A tyrosine in a loop of the target, a profilin-superfamily protein from Hexamita inflata, lies at the center of the site addressed by this antibody Fv, offering a ring to pack against and a hydroxyl for hydrogen bonding.

Target sequence: MISTGYAIMTIEEQKCNILTQNNIKFDEQNLLKLLVTREQAITIGMKINDQRYEVYQYEKKDGELQIQGRTQSMESGFAVVVIDKHLAITYYDYPLLAPSCIKWVKEQLIQVMKK

Starting heavy and light chains: VH: EVQLVESGGGLIQPGGSLRLSCVVSGFTVSKYAMSWIRQAPGKGLEWVSVIDKNGDTYYADSVKGRFTISRDSSQNTLYLQMNSLRAEDTAVYYCARESFSINAWGQGTLVTVSS VL: DIQMTQSPSPLSASVGDRVTITCQASQDIFMYLNWYQQKPGKAPKLLIHDASNLAAGVPSRFSGSGSGTDFTFTISSLQPEDIATYYCQQVYDMPSTFGGGTKVEIK

Numbering is sequential along each chain. The tyrosine is target Tyr94, followed by Pro95, Leu96 and Leu97 and then by a helix carrying Ala98 and Pro99. A second target loop presents Met74 and Glu75, and the strands supply Tyr56, Gln57, Gln68, Arg70, Tyr92 and Asp93. All structures and outcomes here are computed, with no assay behind them. Each variant is built on and compared with the running best, initially the starting design.

The first variant has valine in place of light-chain Ser96, a CDR-L3 residue with no steady target contact. With this substitution, binding would probably be improved. Valine only grazes target Tyr94, so the gain may reflect a more nonpolar setting for that ring or a steadier CDR-L3. It is carried forward.

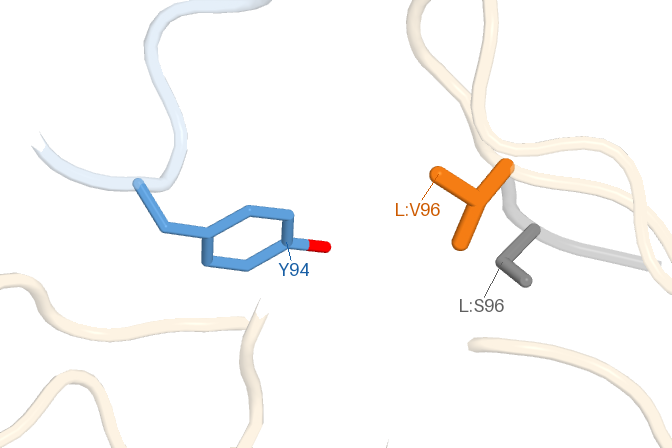
Valine in place of light-chain Ser96 near target Tyr94, with the old side chain gray, the new one orange and target residues blue. Each close-up shows one of several predicted models, with close polar atoms joined by dashes; the description keeps to bonds found in a majority of the models.

Heavy-chain Tyr32, in CDR-H1, packs against target Glu75. The predicted effect of glutamine in its place is neutral. The amide hydrogen-bonds to Glu75, apparently an even exchange for the ring's packing, and tyrosine stays.

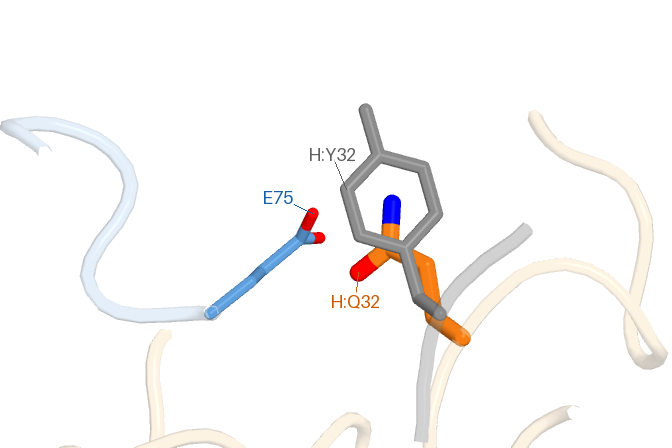
Glutamine in place of heavy-chain Tyr32, with target Glu75.

The next variant combines alanine in place of heavy-chain Val50 (CDR-H2) with methionine in place of light-chain Tyr92 (CDR-L3), residues that rest on target Pro95 and Pro99, respectively. Introduced into the running best, the pair produces a predicted loss in binding. Methionine still covers Pro99, but alanine falls short of Pro95, and CDR-H3 loses contacts with target Met74. Thinner packing on Pro95 is a plausible cause, although neither substitution is tested alone.

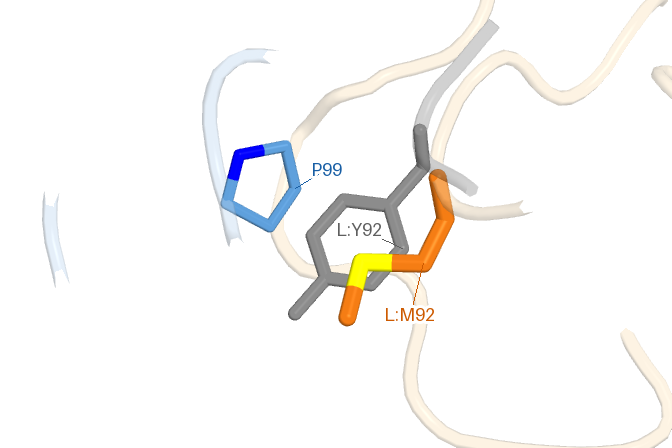
Methionine in place of light-chain Tyr92, with target Pro99.

Tyrosine is then tried in place of heavy-chain Asp52, which lies against target Pro95 in CDR-H2. This variant is predicted to perform worse than the running best. The ring reaches Pro95, but heavy-chain Val50 and Tyr58 lose their hold on that proline, and the salt bridge from heavy-chain Lys53 to target Asp93 breaks. The bulkier side chain seems to displace its neighbors.

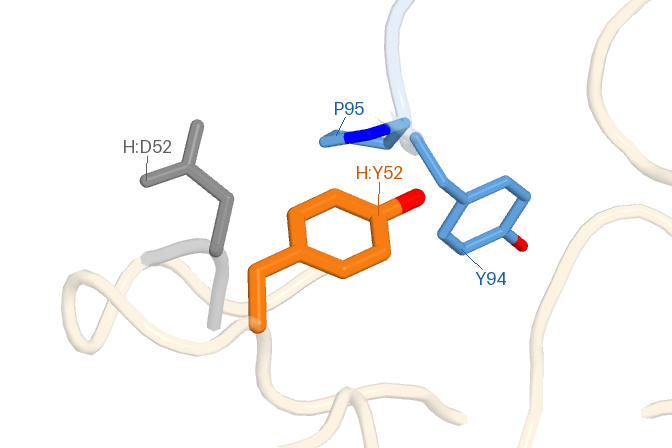
Tyrosine in place of heavy-chain Asp52, with target Tyr94 and Pro95.

Heavy-chain Phe100, in CDR-H3, sits in a pocket lined by target Arg70, Met74, Glu75, Ser76, Tyr92, Tyr94 and Leu97, with a backbone hydrogen bond to Met74. Tyrosine in its place is paired with leucine in place of light-chain Met94, which packs on target Leu97 from CDR-L3. The variant is thought to leave the binder less able to bind. The tyrosine keeps the pocket contacts and adds hydrogen bonds to the target backbone at Asp93, Tyr94 and Leu96, while the leucine only brushes the target. Either the cost of burying a hydroxyl or looser packing on Leu97 could be responsible.

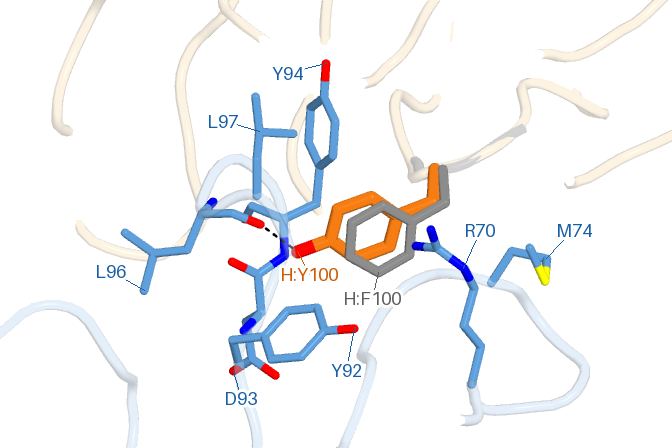
Tyrosine in place of heavy-chain Phe100, with target Arg70, Met74, Tyr92, Asp93, Tyr94, Leu96 and Leu97.

If isoleucine were put in place of heavy-chain Val50 and leucine in place of light-chain Tyr92, the residues on target Pro95 and Pro99, binding would probably be unchanged. Both prolines stay covered, and isoleucine also reaches target Tyr94. Nonpolar side chains of adequate size appear sufficient here, and the running best stands.

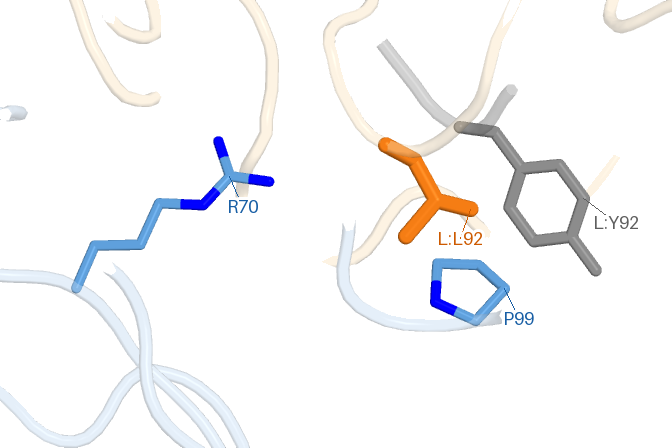
Leucine in place of light-chain Tyr92, with target Arg70 and Pro99.

Another variant has isoleucine in place of heavy-chain Val29, which makes no steady contact from CDR-H1, and leucine in place of light-chain Val91, which skims target Arg70 and Leu97 from CDR-L3. The computed effect on binding is neutral. Isoleucine remains off the interface, while leucine packs against target Tyr94 and Leu97. This added packing brings no evident benefit, and neither substitution is kept.

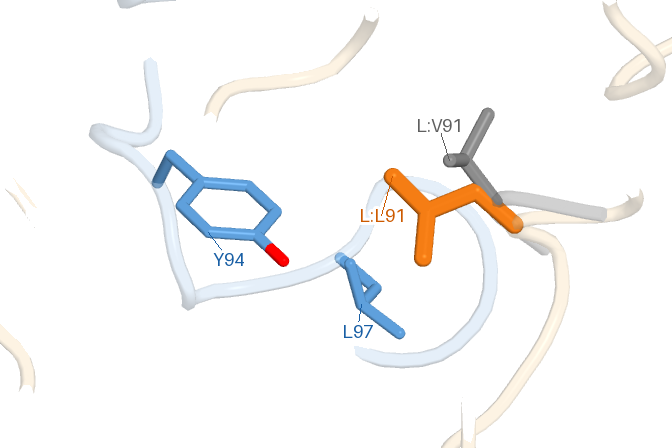
Leucine in place of light-chain Val91, with target Tyr94 and Leu97.

Light-chain Asp50, in CDR-L2, forms a salt bridge with target Arg70. Tyrosine in its place, together with threonine in place of light-chain Tyr92 over target Pro99, produces no net change in predicted binding. The new tyrosine packs on target Tyr56 and Gln57, threonine stays on Pro99, and heavy-chain Ser101 now hydrogen-bonds to Arg70. These contacts may offset the loss of the salt bridge and of some CDR-H3 contacts with target Met74 and Glu75. The pair is not retained.

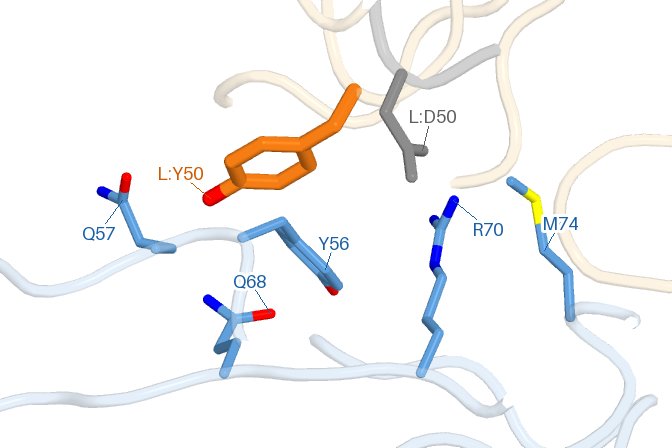
Tyrosine in place of light-chain Asp50, with target Tyr56, Gln57, Gln68, Arg70 and Met74.

Heavy-chain Ser99, in CDR-H3, hydrogen-bonds to the backbone of target Met74 and packs against Met74 and Glu75. With glycine in its place, the variant is predicted to perform far better than the running best. Glycine makes only glancing contact with target Met74 and Tyr94, while heavy-chain Phe100 trades packing on Met74 for packing on target Leu96. Removing the side chain may relieve crowding, or permit a backbone conformation that seats Phe100 more favorably. Glycine is carried forward.

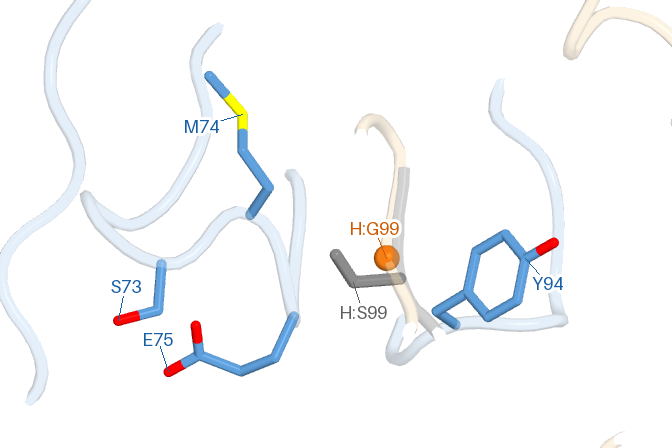
Glycine in place of heavy-chain Ser99, with target Ser73, Met74, Glu75 and Tyr94.

Serine in place of heavy-chain Ala33, a CDR-H1 residue in light contact with target Tyr94, is thought to leave the binder less able to bind. Serine packs on Tyr94 and hydrogen-bonds to its backbone, so the contacts alone do not explain the loss. Stripping water from the hydroxyl may cost more than the bond returns.

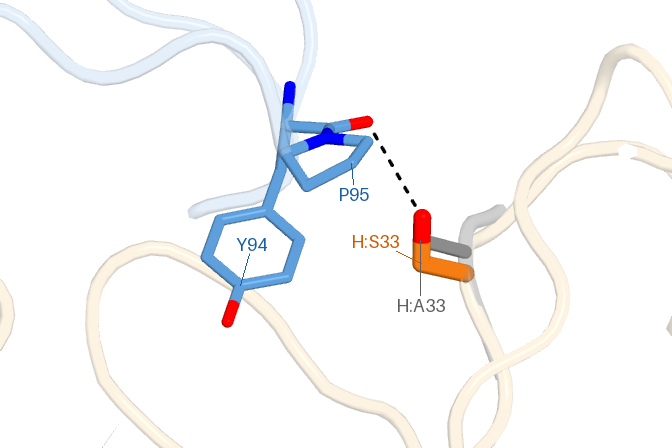
Serine in place of heavy-chain Ala33, with target Tyr94 and Pro95.

Light-chain Tyr32, in CDR-L1, hydrogen-bonds to target Gln68 and lies across Gln68, Ala98 and Pro99. If serine were put in its place, binding would probably be severely compromised. Serine scarcely reaches Pro99, and light-chain Met31 also loses contact with target Gln57. The long aromatic side chain appears necessary to span the target's strand and helix.

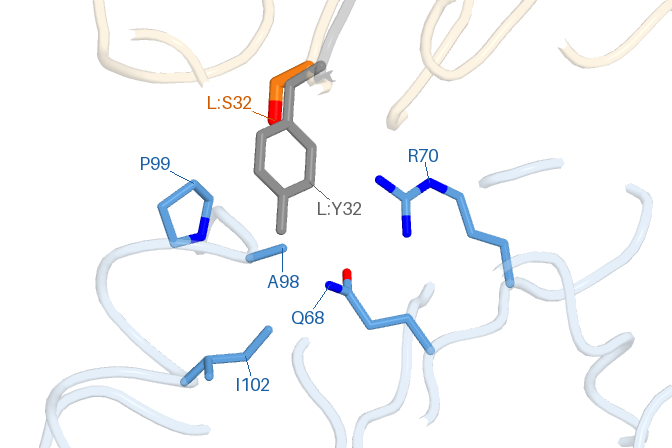
Serine in place of light-chain Tyr32, with target Gln68, Arg70, Ala98, Pro99 and Ile102.

Phenylalanine in place of heavy-chain Tyr32, the ring against target Glu75, has a neutral predicted effect. The packing persists, suggesting that the hydroxyl contributes little, and the running best is unchanged.

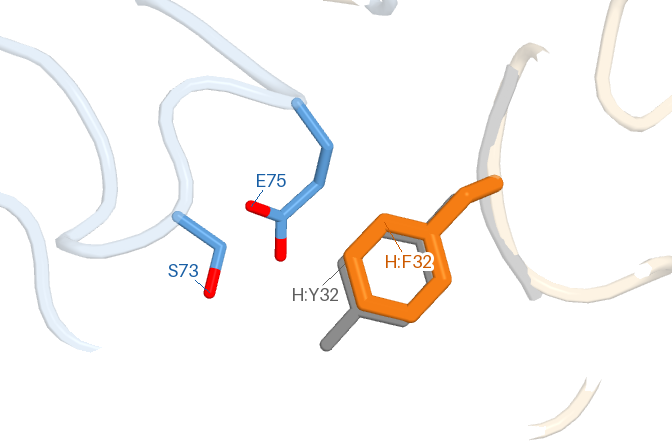
Phenylalanine in place of heavy-chain Tyr32, with target Ser73 and Glu75.

Introduced into the running best, alanine in place of heavy-chain Gly99, which just skirts target Met74 and Tyr94, produces a large predicted loss in binding. Alanine packs on target Met74 and Glu75 much as serine did, and heavy-chain Phe100 regains its packing on Met74. Since both serine and alanine fall well below glycine, even a methyl group seems to crowd or strain this part of the loop.

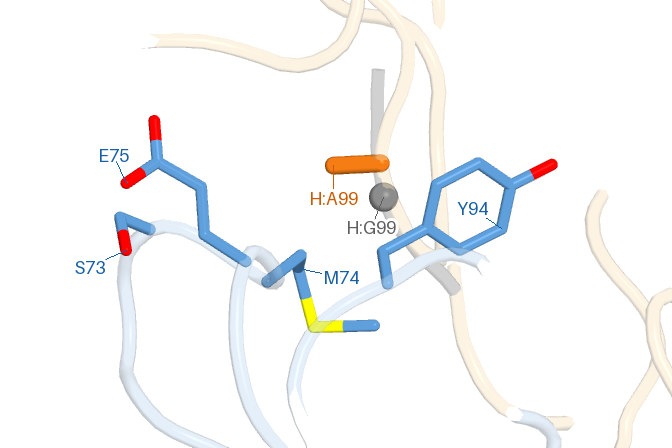
Alanine in place of heavy-chain Gly99, with target Ser73, Met74, Glu75 and Tyr94.

The next variant has arginine in place of both heavy-chain Tyr32, which packs on target Glu75, and heavy-chain Lys53, which forms a salt bridge with target Asp93 from CDR-H2. It is predicted to perform far worse than the running best. Each arginine pairs with the corresponding acid, so charge matching does not account for the result. Heavy-chain Phe100 leaves target Leu96 and light-chain Tyr32 leaves target Pro99, hinting at a shifted fit that cannot be assigned to either arginine.

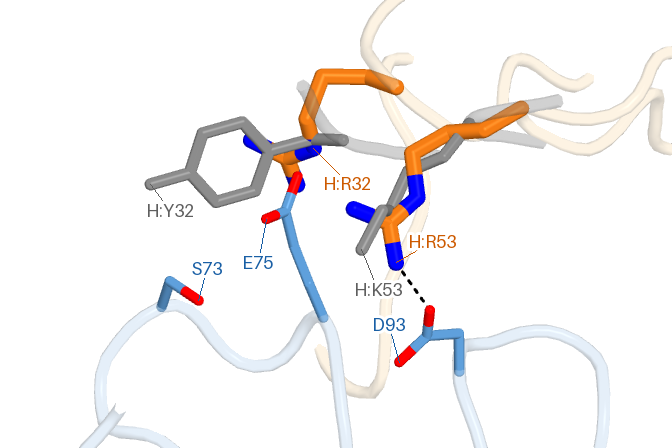
Arginines in place of heavy-chain Tyr32 and Lys53, with target Ser73, Glu75 and Asp93.

Asparagine in place of heavy-chain Lys53, the partner of target Asp93, is combined with serine in place of light-chain Met31, which packs on target Gln57 from CDR-L1. This variant is thought to leave the binder much less able to bind. Asparagine hardly touches Asp93 and forms no salt bridge, and serine has no steady contact. Both side chains are probably too short, though their shares of the loss are unknown.

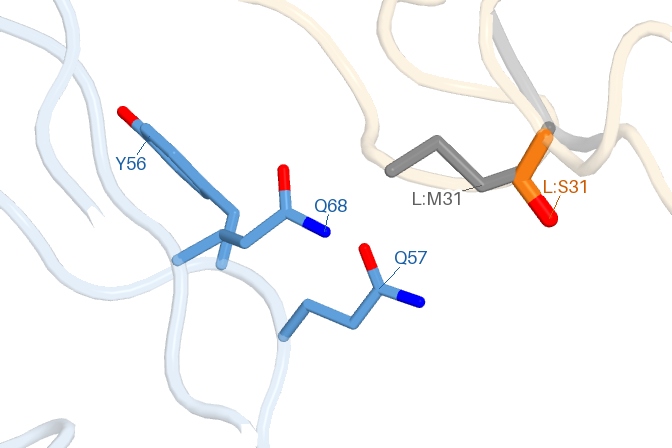
Serine in place of light-chain Met31, with target Tyr56, Gln57 and Gln68.

Heavy-chain Glu98, in CDR-H3, packs against and hydrogen-bonds to target Tyr94. If aspartate were put in its place, and phenylalanine in place of light-chain Met31 beside target Gln57, binding would probably be improved. Aspartate preserves both interactions with Tyr94, and phenylalanine covers target Gln68 as well as Gln57. Heavy-chain Phe100 moves from target Leu96 back to Met74. Broader aromatic packing or a shorter, less flexible acid could explain the gain, and both substitutions are carried forward.

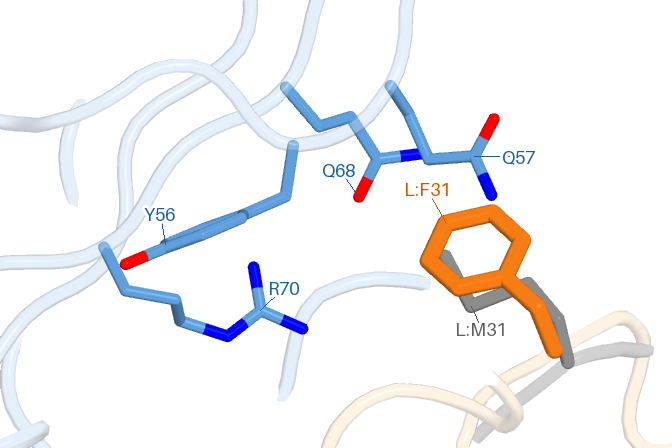
Phenylalanine in place of light-chain Met31, with target Tyr56, Gln57, Gln68 and Arg70.

Tyrosine is tried in place of light-chain Val96, which lightly touches target Tyr94 and Leu97. The predicted effect on binding is strongly negative. The new ring packs on Tyr94, but heavy-chain Asp98 loses its hydrogen bond to that residue, and heavy-chain Val50 and Tyr58 come away from target Pro95. The space seems to fit valine but not an aromatic ring.

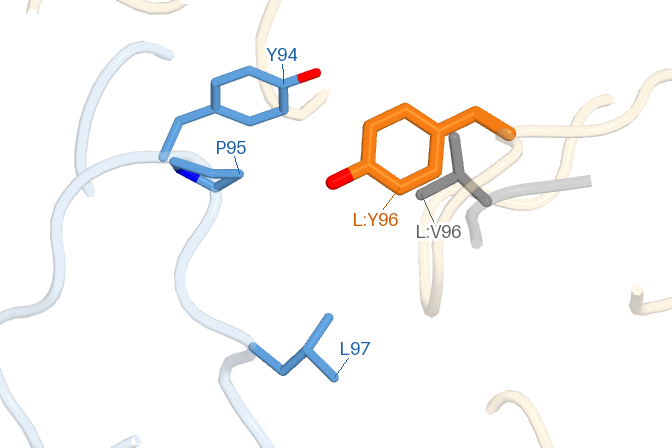
Tyrosine in place of light-chain Val96, with target Tyr94, Pro95 and Leu97.

The best design overall carries heavy-chain Asp98 and Gly99 and light-chain Phe31 and Val96. It is predicted to bind far better than the starting design, and its interface is modelled with confidence.

Best design: VH: EVQLVESGGGLIQPGGSLRLSCVVSGFTVSKYAMSWIRQAPGKGLEWVSVIDKNGDTYYADSVKGRFTISRDSSQNTLYLQMNSLRAEDTAVYYCARDGFSINAWGQGTLVTVSS VL: DIQMTQSPSPLSASVGDRVTITCQASQDIFFYLNWYQQKPGKAPKLLIHDASNLAAGVPSRFSGSGSGTDFTFTISSLQPEDIATYYCQQVYDMPVTFGGGTKVEIK

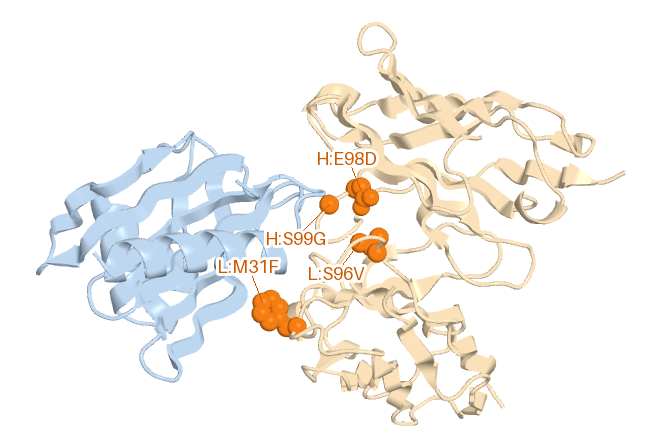
The whole final complex, with the target pale blue, the binder pale orange and side chains that differ from the start as orange spheres.

For this target, the predictions favor heavy-chain Phe100 in the pocket between the Met74 and Tyr94 loops, preceded by glycine. Around target Tyr94 and Pro95 they favor compact side chains: an acid at heavy-chain 98 to accept a hydrogen bond, alanine at heavy-chain 33, valine or isoleucine at heavy-chain 50, aspartate at heavy-chain 52 and valine at light-chain 96. The target surface from Gln57 and Gln68 to Pro99 suits aromatic cover, most clearly from light-chain Tyr32 and possibly from light-chain Phe31. Heavy-chain Lys53 opposite target Asp93 appears worth keeping, although it is changed only in paired substitutions. Heavy-chain 32 accepts glutamine or phenylalanine, and light-chain 92 and 50 show some latitude in combination.

The predictions disfavor even small side chains at heavy-chain 99, tyrosine at heavy-chain 52 or light-chain 96, and shortening light-chain Tyr32 to serine. They also give no support to adding hydroxyls near the target Tyr94 backbone or arginines opposite target Glu75 and Asp93, where the added polar contacts accompany weaker predicted binding.